Side Chains at an Antibody Interface with an HxlR-Type Protein

The starting design is an antibody Fv of 229 residues, modelled with loops from both its heavy chain (HC) and its light chain (LC) resting on the target, an HTH hxlR-type domain-containing protein. All structures and changes in binding described here are computed by a prediction model, and none is measured at the bench.

Target sequence: MKKTKLSSTNQVNKTYLEDVCMGAYALGIIGSRWKFSIFFYLKDRPMRFSELKQSVQGITERMLALNLTEMERDKLLTRTVFAEVPVRVVYELTPIGMALTPVWDQLGNWGMQHKDIVSEDESKSM

Starting design: VH: QVQLVQSGAEVKKPGASVKVSCKASGYGFNEDYFHWVRQAPGQGLEWMGRIVPVGGYAKYAPRLQDRVTMTRDTSTSTVYMELSSLRSEDTAVYYCARTRTPKYDYWGQGTTVTVSS VL: DVVMTQSPLSLPVTLGQPASISCKSSQSLGSDPDYYLLNWFQQRPGQSPRRLIYWASNRDSGVPDRFSGSGSGTDFTLKISRVEAEDVGVYYCMQYLKIPYTFGQGTRLEIK

Computed backbone of the complex, before any changes:
């Protein structure tokens, strides 16, 4: 984090730098599109590993397990194990994980706007 | 010790609004889901919505979403439910419930809201 | 909306005898016999509801072992092995698979 100037401009710059630092922190937590896809299904209900694997298009079992482990580590979801053969596992968003809903919505809105601009530029170059 | 204490009974006229509070004690206000459930006299239970205090994100039953707003104040560990454009059929006991799924849940004592002309 | 249908709606029982309450959902509440998003609640006269069973068959802490839940798919049952006077009240099943979460109509348990 950079040192800020001494003034009311200094206070504005400090607030911006803290926001950017927290943005980098947040990206470290959620910065995988696999995590967005996993969130997309878990926001509606708890799901088993097999249900998530079937729902998240293109994810491998290895990548699903890795992302779920990271999300559990970061307290975005909880994991509940049933004692049976084969062992069955259910994943559910925590409250802080669920609170990502408006964040993901805004990110999606920005992505849509950006895609529109890029597509317009391609049309104009024709 | 986890407790939920709700605000007192309210009498309202049709068309008014009511705001019910639910104060939580104990650990984990930001780690729990809070639900609002109502019960009309002699009737069953109806889920109204859920709020997560961390972030203040709420999800409502579709048939109520145009009239219900759920908020929280993290500094007082309190969640709120506001129901607008009240009708006589909104007469009910309103419960808040605190859950940490799947482990357990706790319910407030209920708040009676009476809507009469 | 997922419709939850309880039977019976009124259940008079002799003290010490078993009681059984059925709950049926309009769609499956899970894909696994040991994992269904169904709760059972008890509401004693004049009191707030209290959860007894979560995930169809798991007893909450402090719930007497005479209460048990079972079922799968769309068909669920709450059993009380020996009814006691304190068990008088209304029992509700609730699904939390899909919003809005929905309750059954309730089963009023009374002592004969």
């Amino acid at each position: 984090m950079k040192k800020t100037k001494l003034s009311s401009t200094n206070q504005v710059n400090k607030t911006y730098l803290e926001d950017v630092c927290m943005g980098a922190y947040a990206l470290g937590i959620i910065g995988s599109r696999w995590k967005f896809s996993i969130f997309f299904y878990l926001k509606d209900r708890p799901m088993r590993f097999s249900e998530l694997k079937q729902s998240v298009q293109g994810i491998t079992e290895r990548m699903l397990a890795l992302n779920l482990t990271e999300m559990e580590r970061d307290k975005l979801l909880t994991r509940t194990v049933f004692a049976e053969v084969p062992v069955r596992v259910v994943y559910e968003l925590t409250p802080i994980g669920m609170a990502l809903t408006p964040v993901w919505d805004q990110l999606g809105n920005w992505g849509m706007q950006h895609k529109d601009i890029v597509s317009e530029d391609e049309s104009k170059s024709m | 010790q986890v407790q939920l204490v709700q605000s007192g009974a309210e009498v309202k006229k049709p068309g008014a609004s009511v705001k019910v509070s639910c104060k939580a004690s104990g650990y984990g206000f930001n780690e729990d889901y809070f639900h609002w459930v109502r019960q009309a006299p002699g009737q069953g239970l109806e889920w109204m919505g859920r709020i997560v205090p961390v972030g203040g994100y709420a999800k409502y039953a579709p048939r109520l979403q145009d009239r219900v707003t759920m908020t929280r104040d993290t500094s007082t560990s309190t969640v709120y439910m506001e129901l607008s454009s009240l009708r006589s059929e909104d007469t009910a006991v309103y419960y808040c419930a605190r859950t940490r799924t799947p482990k357990y849940d706790y319910w407030g004592q209920g708040t009676t809201v009476t809507v009469s002309s | 909306d997922v419709v939850m249908t309880q039977s019976p709606l009124s259940l008079p029982v002799t003290l010490g005898q078993p009681a059984s309450i059925s709950c049926k959902s309009s769609q499956s509440l899970g894909s696994d016999p040991d994992y269904y998003l169904l709760n059972w609640f008890q509401q004693r006269p004049g009191q707030s509801p209290r959860r007894l069973i979560y995930w169809a068959s798991n007893r909450d802490s402090g719930v007497p072992d005479r209460f048990s839940g079972s079922g799968s798919g769309t068909d669920f049952t709450l059993k009380i092995s020996r009814v006691e006077a304190e068990d008088v009240g209304v029992y509700y099943c609730m699904q939390y698979l899909k919003i809005p979460y929905t309750f059954g109509q309730g089963t009023r348990l009374e002592i004969k």

Residues are numbered sequentially along each chain, not by an antibody scheme. The HC covers a largely nonpolar helical patch. HC Tyr33 hydrogen bonds to the backbone of target Leu93 and lies against target Thr94, Pro95 and Met98. HC Val52, Val54 and Tyr57 together cover target Pro95, Ile96, Met98, Thr101 and Pro102, while HC Thr101 meets target Glu92.

The LC faces a more charged surface. LC Asp32 forms a salt bridge with target Arg48, LC Ser31 hydrogen bonds to target Glu51, and LC Asp34 sits near the like charge of target Glu84. LC Tyr35, Leu37 and Leu97 line the target loop from Arg45 to Arg48, and LC Trp55 rests on target Thr80 and Phe82. Each variant is made from, and compared with, the best design so far, called the incumbent.

LC Y96T, in CDR-L3, is predicted to improve binding. Neither the tyrosine nor the smaller threonine makes a lasting contact with the target. Elsewhere, HC Tyr33 gains a hydrogen bond to the backbone of target Thr94, and LC Asp34 gains a salt bridge with target Arg88. The benefit is therefore probably indirect, perhaps because removing a bulky ring lets nearby loops settle differently. This variant becomes the incumbent.

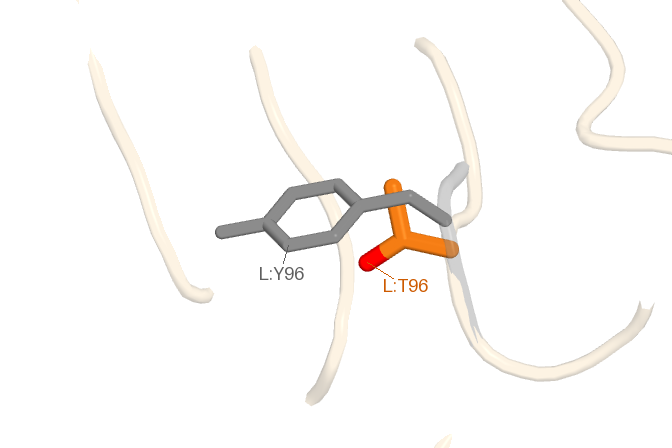
LC Y96T is shown with the old side chain in gray and the new one in orange, with no target residue (blue in close-ups) near enough to draw. Each close-up shows one of several predicted models, with close polar atoms joined by dashes; only those that persist from model to model count as bonds in the text.

HC E31D, in CDR-H1, leaves predicted binding about the same. Glutamate only grazes target Pro95, and so does aspartate. Shortening a peripheral side chain while keeping its charge seems to matter little, and the incumbent stays.

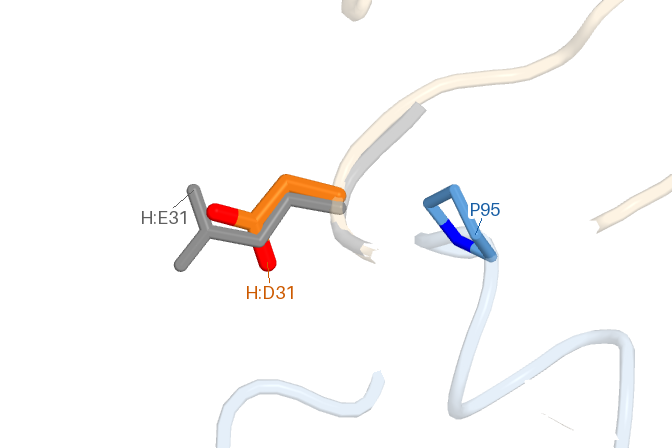
HC E31D is shown beside target Pro95.

With HC G55Y, in CDR-H2, the design is expected to be a much weaker binder. The glycine has no stable contact with the target, yet with tyrosine in its place the model cannot dock the antibody with confidence. Glycine takes up little room and allows backbone angles that other residues resist, and either property could matter here. The mutation is dropped.

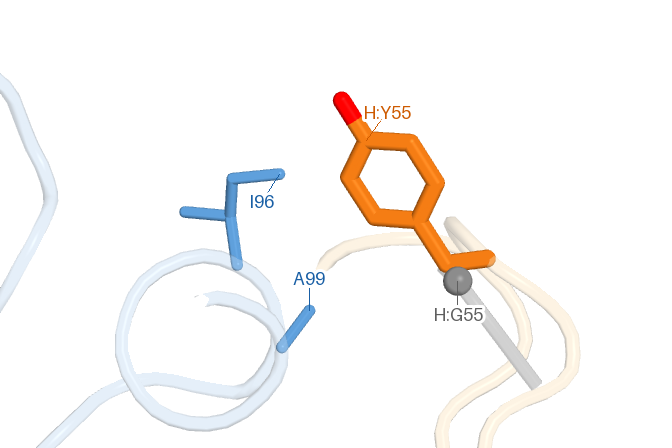
HC G55Y is shown with target Ile96 and Ala99.

HC Y33S, in CDR-H1, is far inferior by the score and is set aside. In the incumbent, the tyrosine hydrogen bonds to the backbone of target Leu93 and Thr94 while lying against target Thr94, Pro95 and Met98. The serine variant yields no reliable complex. Serine keeps a hydroxyl, but it is presumably too short to reach the same backbone, and it has no ring to cover the nonpolar surface.

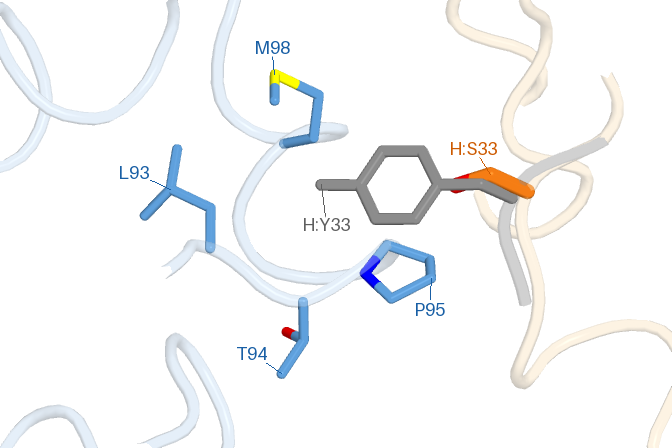
HC Y33S is shown with target Leu93, Thr94, Pro95 and Met98.

The charge reversal LC D32R, in CDR-L1, is predicted to impair binding severely. Aspartate lies against target Arg48 and forms a salt bridge with it, whereas the arginine variant has no convincing placement on the target. The likely reason is that an attractive pair gives way to two neighbouring positive charges, with extra bulk as well. Aspartate is retained.

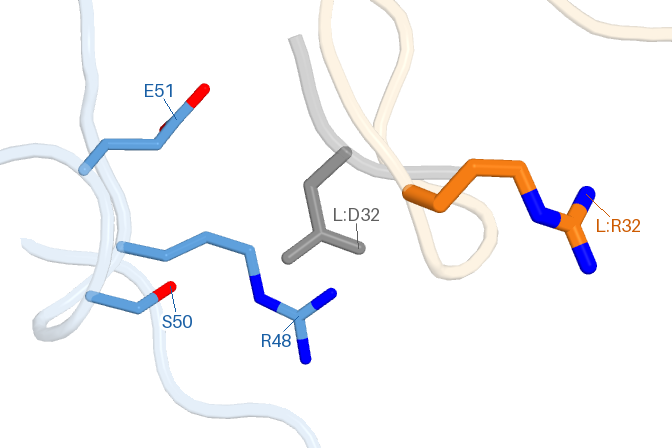
LC D32R is shown with target Arg48, Ser50 and Glu51.

LC L97Y, in CDR-L3, gives a better predicted binder. In the incumbent, leucine merely brushes target Asp44 and Arg45. Tyrosine settles against target Arg45, and its own backbone hydrogen bonds to that residue. An aromatic ring offers a broad face to an arginine side chain, and the gain apparently outweighs the loss of packing between LC Asp34 and target Arg88. The incumbent now carries LC Y96T/L97Y.

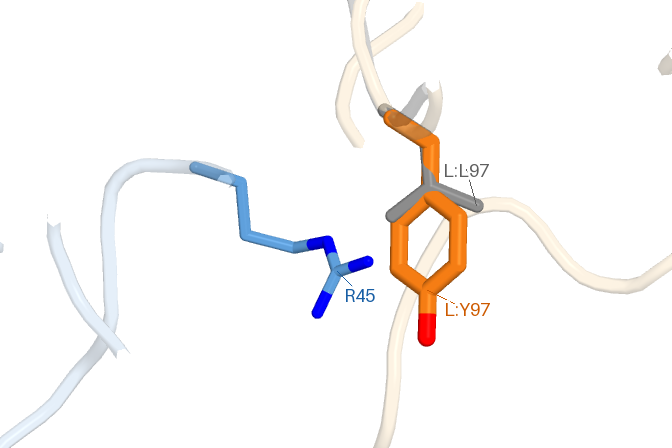
LC L97Y is shown beside target Arg45.

HC N30G, in CDR-H1, makes a much poorer predicted binder and is not kept. Both residues make only glancing contact with target Pro95, so the local contacts do not explain the result. Nearby, however, HC Val52 loses its packing against target Ala99, as does HC Val54 against target Pro95. A flexible glycine may loosen CDR-H1 and disturb the neighbouring CDR-H2.

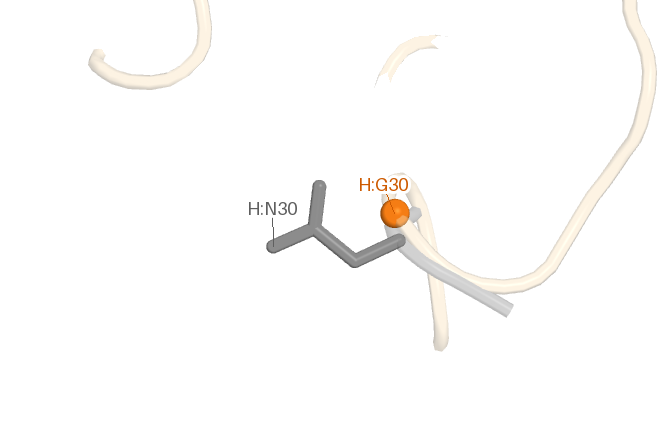
HC N30G is shown with no target residue close enough to draw.

The variant LC L37E, in CDR-L1, is less likely to bind, by the model. Leucine rests against target Arg45 and Pro46, while glutamate hardly reaches Pro46, and the backbone hydrogen bond from LC Tyr97 to target Arg45 disappears. An acid near an arginine might look attractive, but no salt bridge appears. The position seems to call for nonpolar packing, and leucine stays.

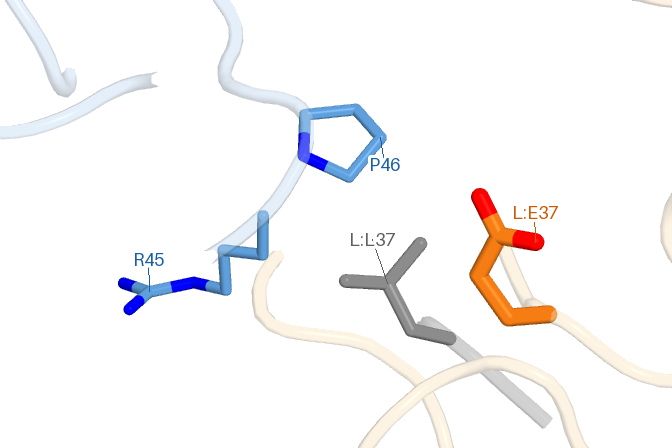
LC L37E is shown with target Arg45 and Pro46.

HC V52L, in CDR-H2, is expected to be a far weaker binder. Valine fits against target Pro95, Met98 and Ala99, but with leucine the model finds no dependable binding arrangement. Leucine is only one carbon larger, though it branches farther from the backbone and reaches farther out. This suggests a snug site where shape matters as well as hydrophobicity. The incumbent is unchanged.

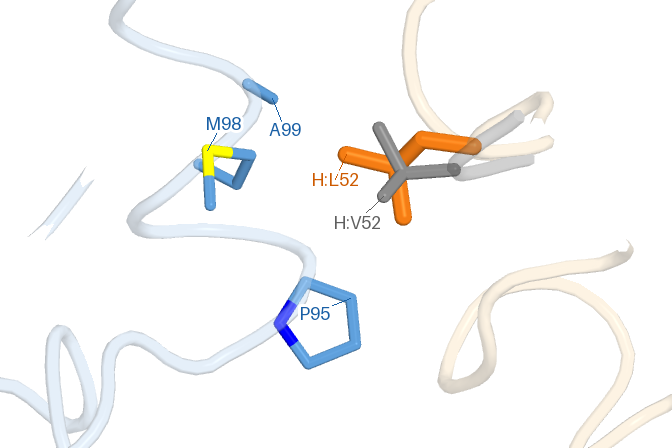
HC V52L is shown with target Pro95, Met98 and Ala99.

LC D34S, in CDR-L1, is roughly level with the incumbent by the score. The aspartate's backbone hydrogen bonds to target Arg88, whereas serine only skims target Arg48 and Arg88. Neither that bond nor the negative charge appears essential here. With no clear gain, the mutation is not carried forward.

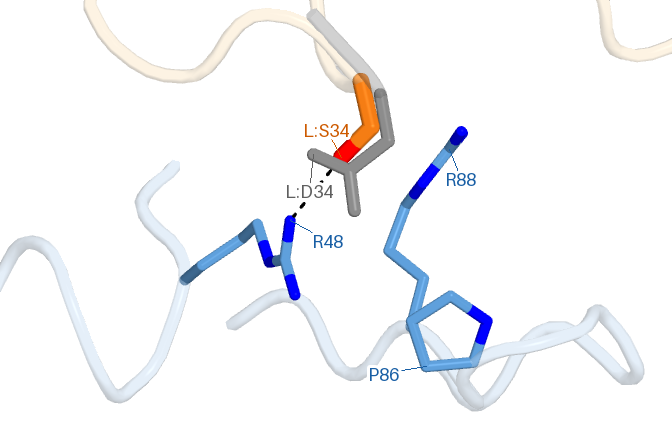
LC D34S is shown with target Arg48, Pro86 and Arg88.

LC Y35R, also in CDR-L1, is predicted to impair binding. Tyrosine hydrogen bonds to the backbone of target Pro46 and nestles among target Pro46, Arg48, Arg88 and Val90. Arginine keeps the hydrogen bond and adds a salt bridge with target Glu51, but of the packing partners only Val90 remains. The new charge pair apparently cannot repay the loss of the ring, so the incumbent stands.

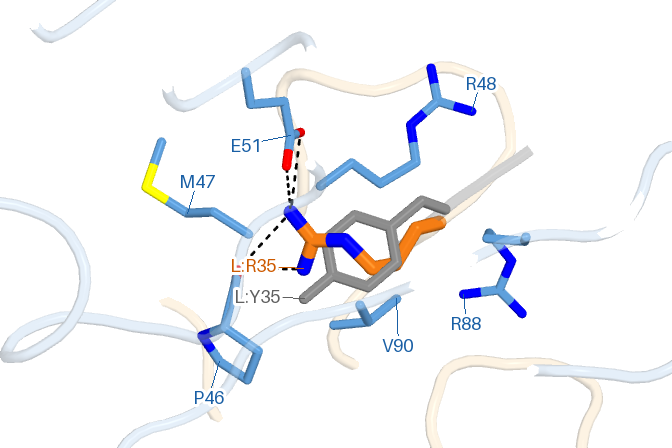
LC Y35R is shown with target Pro46, Arg48, Glu51, Arg88 and Val90.

HC G55I leaves the design much less likely to bind, by the model, and is discarded. Unlike glycine, isoleucine reaches target Ala99 and Pro102. Its CDR-H2 neighbours lose contacts, however: HC Val52 with target Ala99, HC Val54 with target Pro95, and HC Tyr57 with target Met98. Taken with the tyrosine variant, this suggests that a bulky residue here upsets the way the loop sits on the helix.

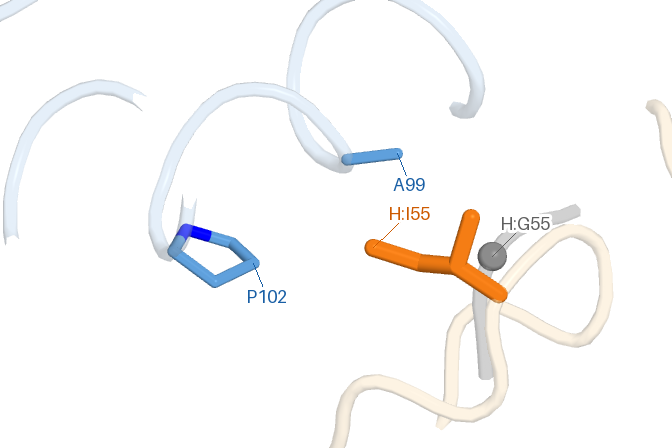
HC G55I is shown with target Ala99 and Pro102.

HC V54W, in the same loop, is a far poorer predicted binder. Valine covers target Pro95 and Ile96, while tryptophan covers target Ile96 and Ala99. HC Val52 loses its own contact with that alanine, and across the interface LC Tyr97 loses its backbone hydrogen bond to target Arg45. The large ring may be shifting the whole antibody on the target. Valine is kept.

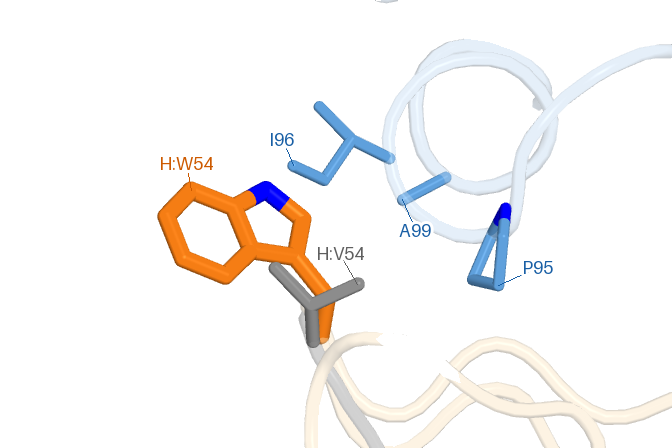
HC V54W is shown with target Pro95, Ile96 and Ala99.

With LC Y35F, the design is expected to be a stronger binder. Removing the hydroxyl gives up the hydrogen bond to the backbone of target Pro46. The ring stays against target Pro46, Arg48 and Val90, and exchanges target Arg88 for Met47. LC Ser31 also gains a hydrogen bond from its backbone to target Glu51, and LC Asp32 now lies against that glutamate. Without the hydroxyl's constraint, CDR-L1 may seat more closely. The incumbent becomes LC Y35F/Y96T/L97Y.

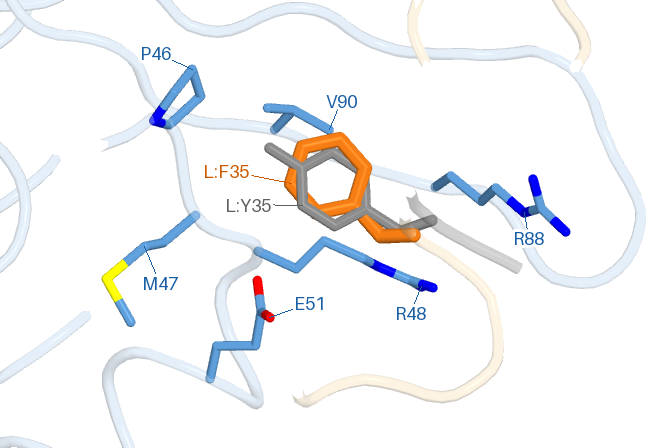
LC Y35F is shown with target Pro46, Met47, Arg48, Glu51, Arg88 and Val90.

LC F35P is markedly inferior by the score and is rejected. Proline keeps contact with target Arg48 and Val90 but gives up target Pro46 and Met47. LC Ser31 loses its hydrogen bonds to target Glu51, LC Pro33 replaces LC Asp32 in packing against target Arg48, and LC Asp34 comes up against the like charge of target Glu51. Proline probably does double harm, removing the aromatic face and reshaping the loop.

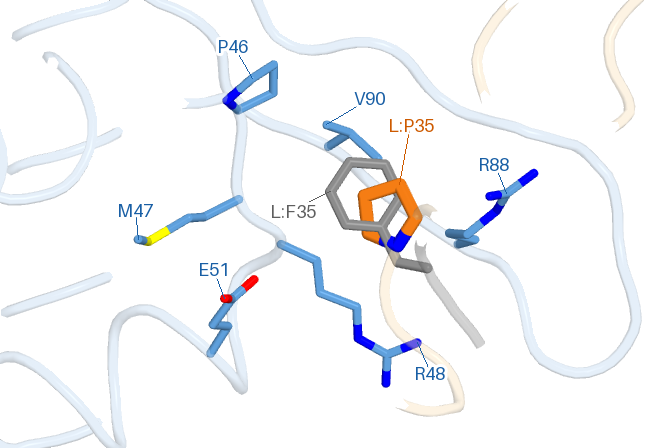
LC F35P is shown with target Pro46, Met47, Arg48, Glu51, Arg88 and Val90.

The best design overall carries LC Y35F/Y96T/L97Y with an unchanged HC. It is a far better predicted binder than the start, and its interface is modelled with moderate confidence.

Final design: VH: QVQLVQSGAEVKKPGASVKVSCKASGYGFNEDYFHWVRQAPGQGLEWMGRIVPVGGYAKYAPRLQDRVTMTRDTSTSTVYMELSSLRSEDTAVYYCARTRTPKYDYWGQGTTVTVSS VL: DVVMTQSPLSLPVTLGQPASISCKSSQSLGSDPDFYLLNWFQQRPGQSPRRLIYWASNRDSGVPDRFSGSGSGTDFTLKISRVEAEDVGVYYCMQTYKIPYTFGQGTRLEIK

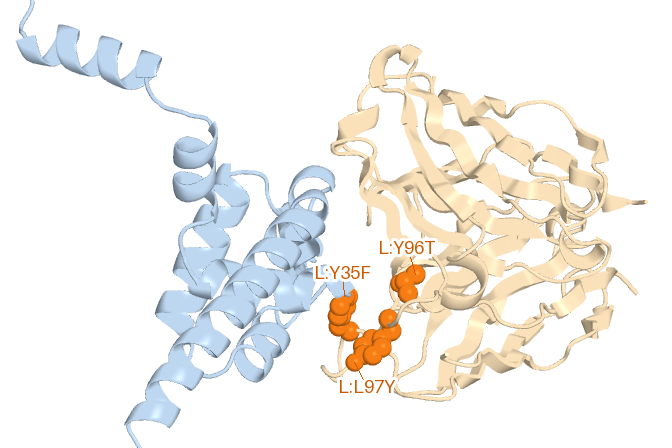
The final complex is shown with the target in pale blue, the binder in pale orange and the side chains that differ from the start as orange spheres.

On the target helix from Pro95 to Pro102, the predictions favor a close, largely nonpolar fit. That means tyrosine at HC 33, combining packing with a hydrogen bond to the target backbone, and compact valines at HC 52 and 54. HC Tyr57 also covers this helix, though no variant tests it. HC Gly55 and Asn30 are best kept despite their scant contact, probably because they support the shape of the loops.

Around the target loop from Arg45 to Arg48, the predictions favor aspartate at LC 32, an aromatic ring at LC 35 with phenylalanine ahead of tyrosine, nonpolar leucine at LC 37 and tyrosine at LC 97. Threonine is preferred to tyrosine at LC 96, while HC 31 and LC 34 tolerate the substitutions tried. The changes to avoid, by the model, are added bulk in CDR-H2, loss of the ring at HC 33 or LC 35, a positive charge facing target Arg48, and a charged side chain in place of one that packs against target Pro46.